Notes on a designed minibinder for a halobacterial aspartate 1-decarboxylase

The surface to be covered on this target is a mixed one: exposed strands studded with charged side chains, next to a short helical stretch that offers small and greasy ones. The target is aspartate 1-decarboxylase from Halobacteria, an enzyme that makes beta-alanine from aspartate. The binder is a 66-residue minibinder. All structures and outcomes here are computed, not measured: they are what a structure prediction model expects, and real binding may differ.

Target sequence: MKREMFHAKLHRARVTGADLDYEGSVTVGPELLRTAGIKEHERVQIVNVSNGERLETYTIEGDEGELCLNGAAARLAEVGDTVILIAYATYDDDEEPAPTVVHLDEANNVVSVD
Starting binder sequence: GWRRVRFDSEDALRAFADAQYDYLMERFGMRGFMLALGPNEPYALEFNAKDEAEYEEVARRAEEFS

Co-folded model of the target and the binder:
């Protein structure tokens, strides 16, 4: 039996931009992606702690510290909102997931990794 | 511009997105659609339609999944 489990989170990241008139995606700084083990173009869910919205989109590598919601995603957040970005993977029933949780400060610097 | 088609549940939205994945990717690309999962904008496919006909085609395809 297979189970879908989260494999990585950017916990409480800050939205740095929202661009409605751009192609849809979430633009994320390269250090954040590497630290979380999330690939560019990977499907991610975003949970907006500030307003309760949830969405699913794809990552694009951007500038360091960036988390920018583009296209329709920009309608669901404002700059300064706190979000959780979550990546999932499928596991066999006998596998033990070892998820990565990246904790961030208000400038999207990595504070710790669990 | 960015258009929206709503679904009755998250399961319905995900079923549509999975079943129509090849169509959505070919027509809109990875950056041309996203899933809005709620709770304030519940269960919608958002997509960047070039004209009304393209919107209507997505809406037509979605009718089976509501």
């Amino acid at each position: 039996m297979k189970r879908e489990m989260f494999h990585a989170k950017l916990h409480r990241a800050r939205v740095t931009g929202a661009d409605l008139d751009y192609e849809g995606s979430v633009t994320v700084g390269p250090e954040l992606l590497r630290t979380a083990g999330i690939k560019e173009h990977e499907r991610v869910q975003i949970v907006n702690v500030s307003n309760g919205e949830r969405l699913e989109t794809y990552t694009i590598e951007g500038d360091e510290g960036e988390l920018c919601l583009n296209g329709a995603a920009a309608r669901l957040a404002e700059v300064g909102d706190t979000v959780i970005l979550i990546a999932y993977a499928t596991y066999d029933d006998d596998e033990e997931p070892a998820p990565t949780v990246v904790h961030l400060d208000e400038a999207n610097n990595v504070v710790s990794v669990d | 511009g960015w258009r929206r088609v709503r679904f009755d549940s998250e399961d319905a939205l995900r079923a549509f997105a999975d079943a129509q994945y090849d169509y959505l990717m070919e027509r809109f690309g990875m950056r041309g659609f996203m899933l809005a999962l709620g709770p304030n904008e519940p269960y919608a496919l958002e997509f960047n339609a070039k004209d009304e006909a393209e919107y209507e085609e997505v809406a037509r395809r979605a009718e089976e999944f509501s």

On the target, L55, A72, A73 and L76 supply most of the nonpolar surface. Around them lie the positive residues R43, R54 and R75 and the negative residues E53 and E56. The strand running from G52 to Y58 also has backbone groups that can pair with a binder. The starting design has no settled predicted position on this surface, so it is the first parent sequence but gives no contacts to reason from.

The first mutant carries E46Q, in the binder's third strand. Predicted affinity stays about level, and the parent sequence is kept. The edit removes a negative charge and keeps a similar size, but neither version docks in a settled way, so the result says little about what this position does at an interface.

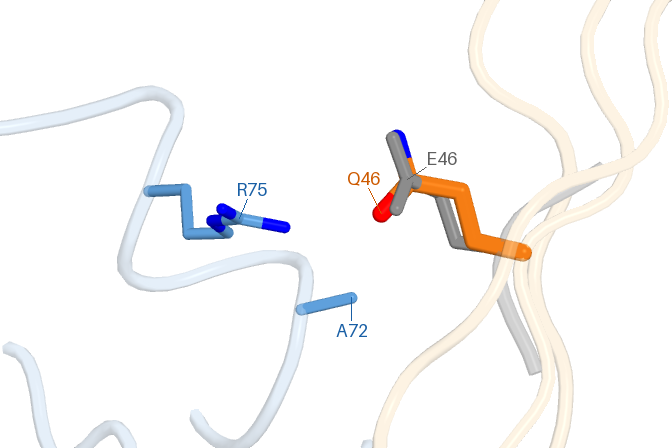
E46Q, with the old side chain in gray, the new one in orange and target residues A72 and R75 in blue. Here and below, any dashes link polar atoms that lie close in one sampled model; only those that persist from model to model count as bonds in the text.

The next mutant carries M30D, in a loop of the binder. Computed binding goes up by a large margin, and D30 joins the parent sequence. The model now places the binder with confidence, yet D30 itself only grazes the target's E23, another negative residue. That contact does not explain the gain, and the cause remains open.

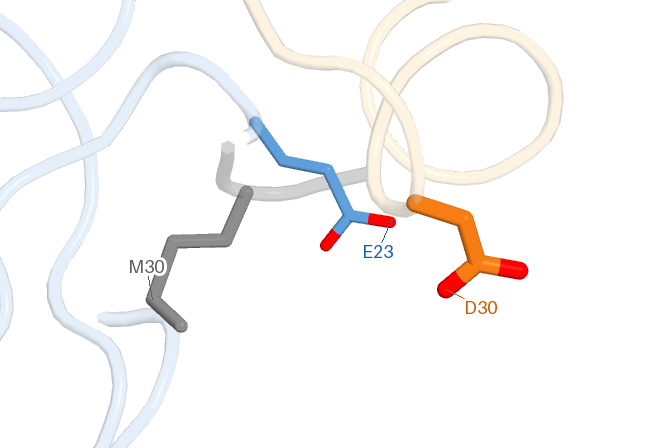
M30D near target residue E23, with the old binder laid onto the new pose.

E41A comes next, in a binder loop. It is computed to be neither favorable nor unfavorable, so E41 stays. In the parent sequence E41 has no steady partner on the target, and A41 makes only a slight contact with the target's E53. Trimming a side chain that does little probably costs little.

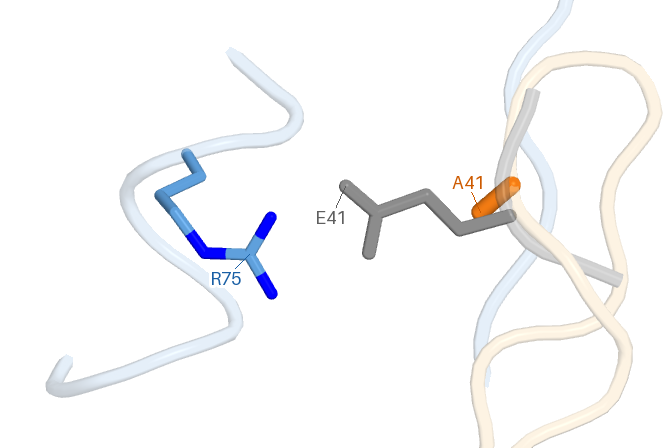
E41A, shown with target residue R75.

Now the second strand of the binder, where M34 lies against the target's L55, A72, A73 and L76. The mutant is M34T, and its predicted binding is weaker, so M34 stays. T34 keeps L55 and A73 but loses A72 and L76. Y21 gains a hydrogen bond to the backbone of the target's R43, which does not make up the difference. Threonine is smaller and more polar, and so likely fills this nonpolar patch less well.

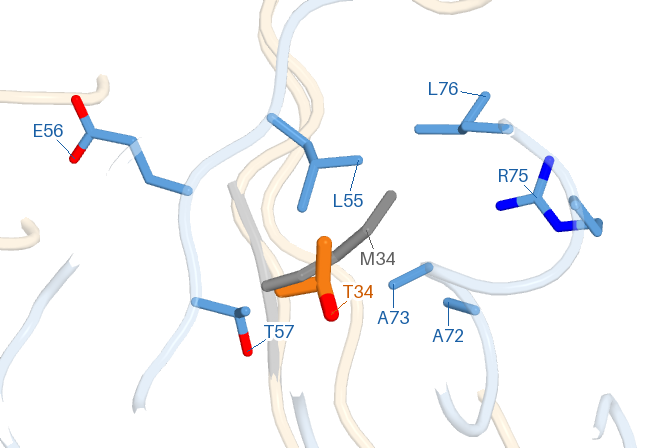
M34T among target residues L55, E56, T57, A72, A73, R75 and L76.

A double mutant follows, M34E+L37M, with both edits in the second strand. It is expected to reduce affinity severely, and the parent sequence stands. L37 had touched the target's Q45, R54, L55 and E56 and paired with R54 backbone to backbone. In the mutant the settled pose is gone, and these contacts go with it. A negative charge facing the nonpolar patch is a plausible cause, but the two edits are not separated here.

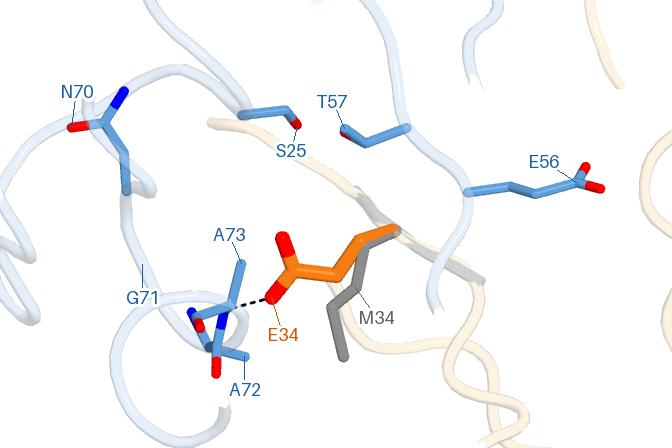
M34E, with target residues S25, E56, T57, N70, G71, A72 and A73.

The same two positions change again in M34L+L37Q. Predicted affinity decreases, though less drastically, and neither edit is kept. L34 holds on to L55, A72 and A73 but not L76. Q37 keeps the backbone pairing with R54 and adds a hydrogen bond to the target's E56, while its contacts with Q45 and L55 disappear. The salt bridge from the binder's E10 to R54 is lost too. Polar Q37 may suit the spot less than leucine, but the pair cannot be split.

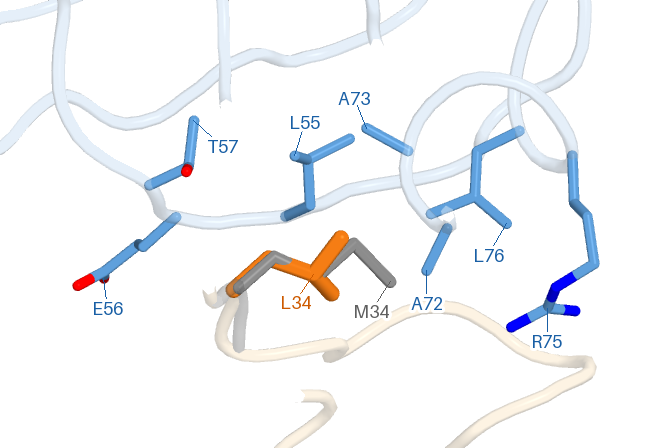
M34L, with target residues L55, E56, T57, A72, A73, R75 and L76.

Position 34 is then tested alone with M34K. The edit is computed to be strongly unfavorable, and M34 stays. The predicted pose falls apart, so all four of the methionine's contacts vanish. Since this is a single edit, the loss belongs to it: a positive charge is likely a poor match for a patch made of leucine and alanine side chains.

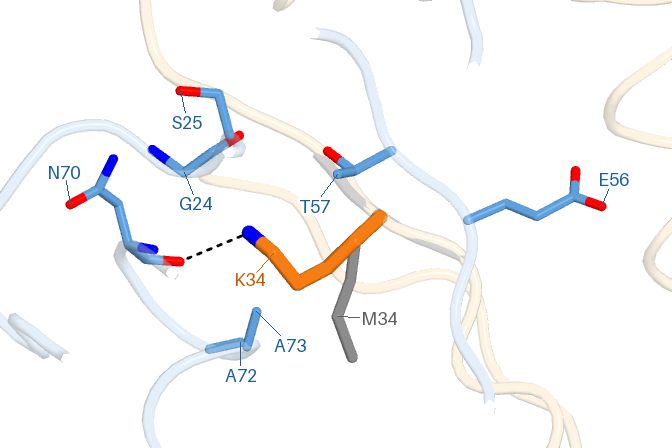
M34K, with target residues G24, S25, E56, T57, N70, A72 and A73.

The mutant L37S+E41D pairs a second-strand edit with a loop edit. Computed binding goes down, and the parent sequence is unchanged. S37 keeps the backbone pairing with R54 but none of the leucine's side-chain contacts. D41 forms a salt bridge with the target's R75, and the binder's P39 reaches G52, yet E10 loses its bridge to R54 and R14 its bridge to the target's E4. The loss of leucine's nonpolar bulk may outweigh the new bridge, though that is an inference about two edits at once.

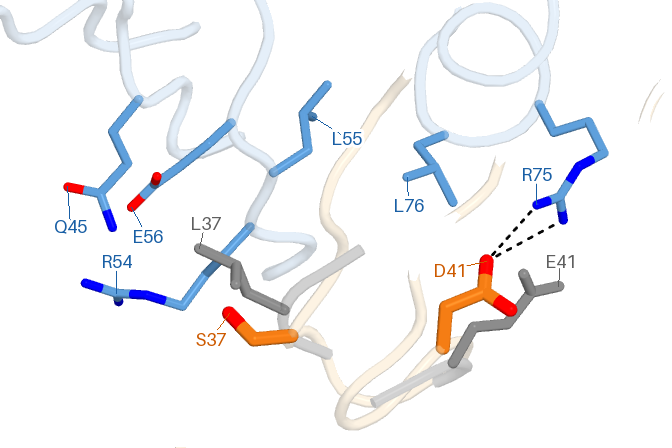
L37S and E41D, with target residues Q45, R54, L55, E56, R75 and L76.

D30L+E41L places a leucine in each of two binder loops. Predicted binding is far weaker, and both acids stay. The model no longer finds a settled position. D30 had only its slight contact with E23 and E41 had no steady one, so the lost contacts do not explain the size of the fall, nor which leucine matters more.

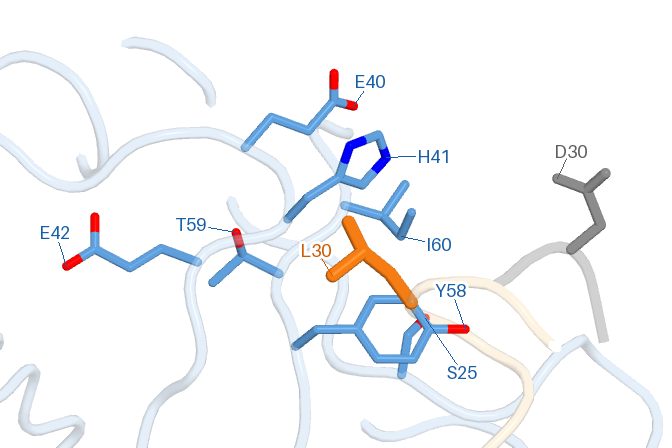
D30L, with the mutant laid onto the earlier design's pose and target residues S25, E40, H41, E42, Y58, T59 and I60.

R6D+M34F combines a first-strand edit with one in the second strand. The pair is expected to enhance affinity by a large margin, and both edits enter the parent sequence. Residue 6 has no steady target contact before or after. F34 stays against L55, A72 and A73 and swaps L76 for T57, while E46 lets go of A72. A broad aromatic ring probably suits this nonpolar patch, but R6D came along with it and may share the credit.

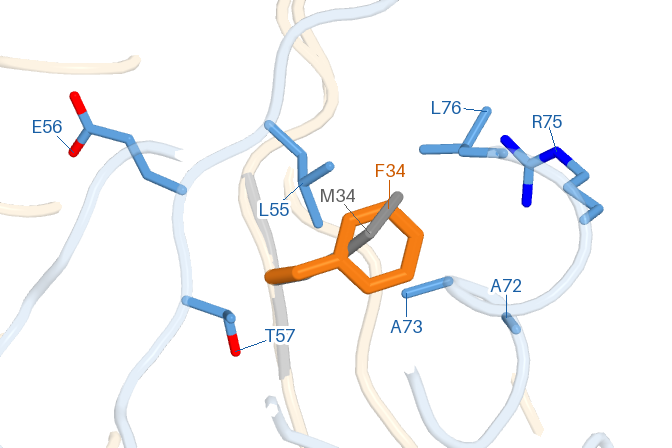
M34F, with target residues L55, E56, T57, A72, A73, R75 and L76.

In the new parent sequence E41 does have a partner, a salt bridge with the target's R75. The mutant F34M+E41F changes both positions. Its predicted affinity decreases, so F34 and E41 remain. M34 returns to L76 and gives up T57; F41 also touches L76, but the bridge to R75 is gone. E46 regains A72. Losing a charge pair may be part of the cost, as may losing the ring at 34, and this mutant cannot tell them apart.

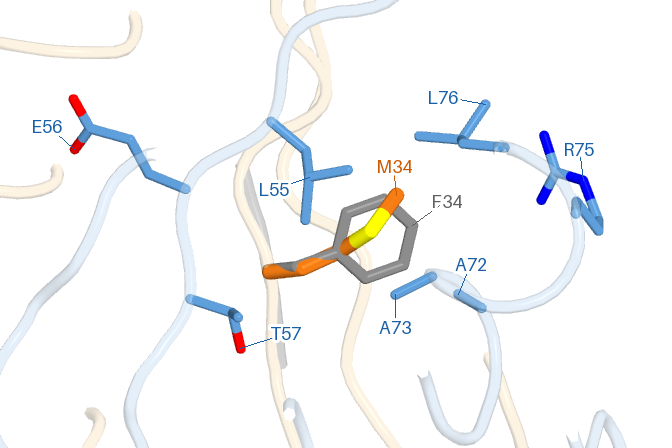
F34M, with target residues L55, E56, T57, A72, A73, R75 and L76.

W2L+F28V trims two aromatic residues, one in the first strand and one in the first helix. Computed binding drops sharply, and neither edit is carried forward. W2 had covered the target's G71 and A72, while L2 reaches only A72. F28 had a slight contact with Y58, and V28 has none that lasts. F34 also loses T57. Smaller side chains likely bury less surface, but the share of each edit is unknown.

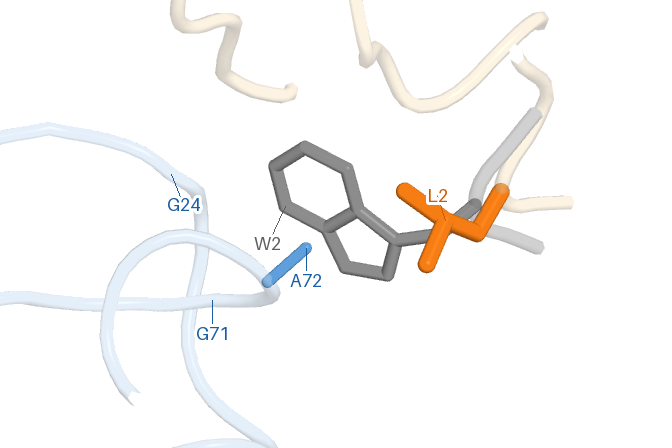
W2L, with target residues G24, G71 and A72.

The mutant Y21W sits in the first helix, facing the target's strands. Predicted binding is stronger, and W21 joins the parent sequence. Y21 made a hydrogen bond to the backbone of H41 and lay against R43. W21 gives up the hydrogen bond, stays on R43 and adds T57. Nearby, R14 loses its bridge to E4 and comes close to R54, a like charge. The larger aromatic surface may be what pays for these losses.

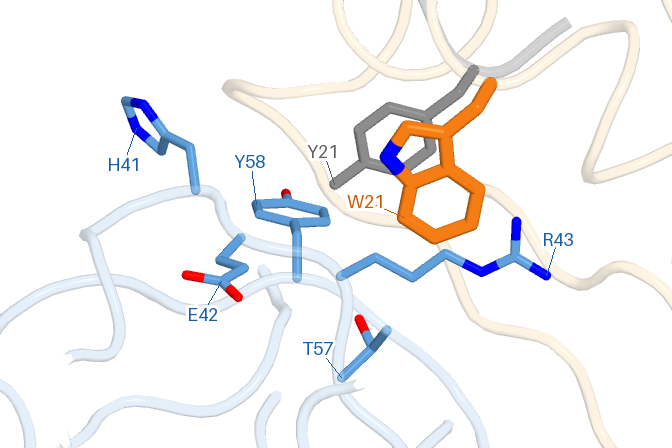
Y21W, with target residues H41, E42, R43, T57 and Y58.

R14N is also in the first helix. Predicted affinity hardly moves, and R14 stays. The arginine has a salt bridge with the target's E56 but also sits close to R43 and R54, which share its charge. N14 keeps only a slight contact with R43, and L37 gains Q45. Losing an attraction and a repulsion together may roughly cancel.

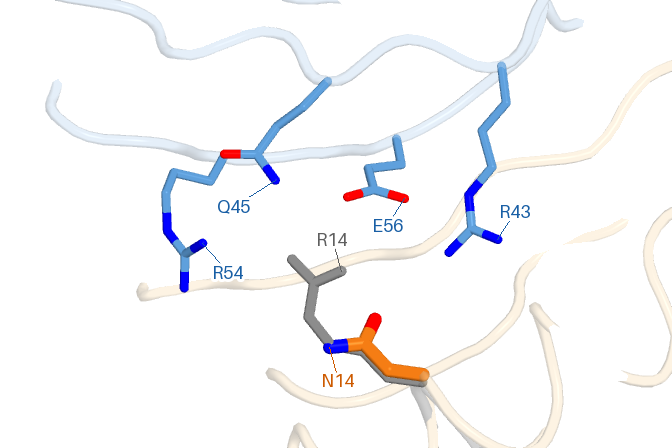
R14N, with target residues R43, Q45, R54 and E56.

W21H+N40E joins a helix edit to a loop edit. It is computed to be highly unfavorable, and the parent sequence holds. H21 retains only a faint contact with R43 and loses T57. E40 keeps the hydrogen bond that the backbone of residue 40 makes to the target's E53, but now brings a negative charge near that glutamate. F34 loses L76 as well. Smaller aromatic surface and like charges could both contribute, in unknown proportion.

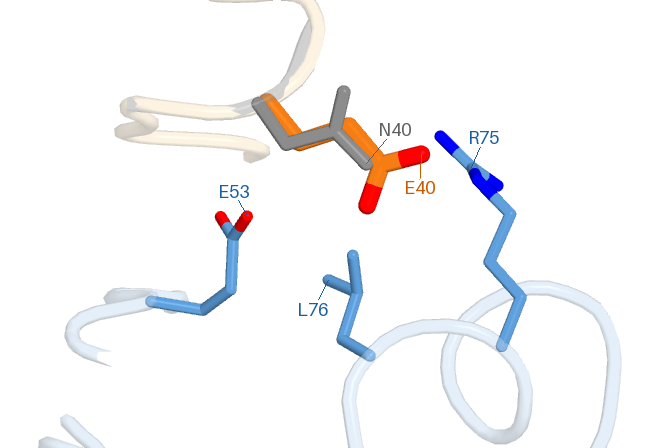
N40E, with target residues E53, R75 and L76.

R31L, in a loop, swaps a long charged side chain for a nonpolar one. Computed binding is about the same, and R31 stays. The contact here is a backbone-to-backbone hydrogen bond with the target's G24, present in both versions, so the side chain probably matters little.

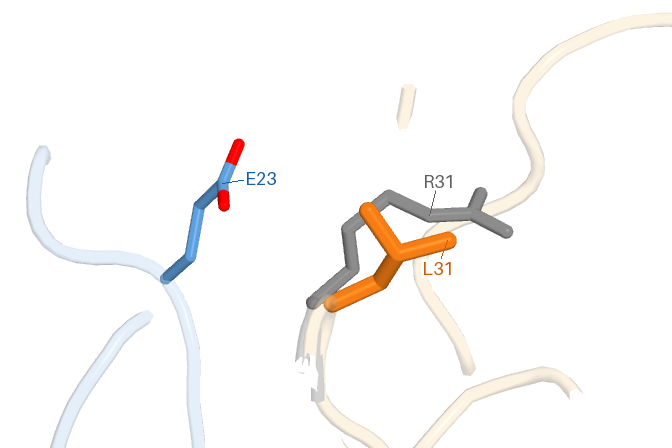
R31L, with target residue E23.

The best design overall is therefore the Y21W mutant, which carries R6D, Y21W, M30D and M34F relative to the start. Its predicted binding is far stronger than the starting design's, and its modelled interface is confident.

Final binder sequence: GWRRVDFDSEDALRAFADAQWDYLMERFGDRGFFLALGPNEPYALEFNAKDEAEYEEVARRAEEFS

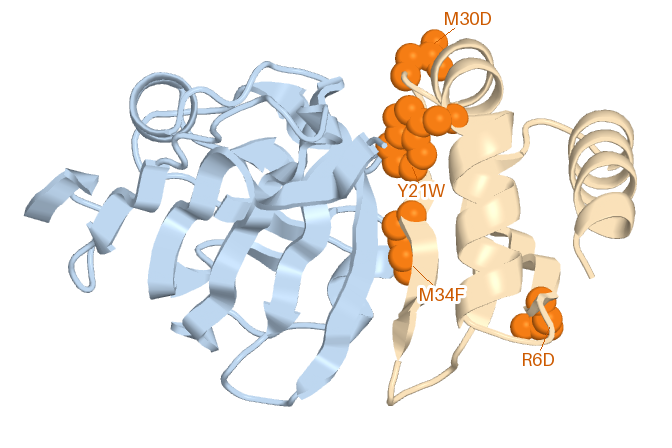
The whole final complex, with the target in pale blue, the binder in pale orange and the side chains that differ from the start as orange spheres.

What does this target want from a binder? The predictions favor a nonpolar center at position 34, set against L55, A72, A73 and L76. Lysine there is heavily penalized on its own and threonine plainly so; glutamate also fares badly, though with a partner edit. Phenylalanine looks better than methionine, but never in a clean single comparison. Beside it, leucine at 37 appears worth keeping: methionine, glutamine and serine were all in losing mutants, each alongside another edit.

Position 21 favors a large aromatic residue over R43 and T57, with tryptophan ahead of tyrosine. Tryptophan at 2 covers G71 and A72 and is best left alone, although its loss was tested only together with F28V. Aspartate at 30 helps greatly over methionine, for reasons the contacts do not show.

Around this center, acids suit the target's arginines: in the final model E10 pairs with R54, D18 with R43, and E41 and E46 with R75. Not every charge is essential, since E41A changed little in an earlier parent sequence and R14N little in the last. Backbone pairing with R54 and E56 helps hold the second strand in place, and at 31 the backbone seems to matter more than the side chain. The things to avoid are charge facing the nonpolar patch, smaller side chains where aromatic ones now cover the surface, and, more tentatively, a negative charge beside E53.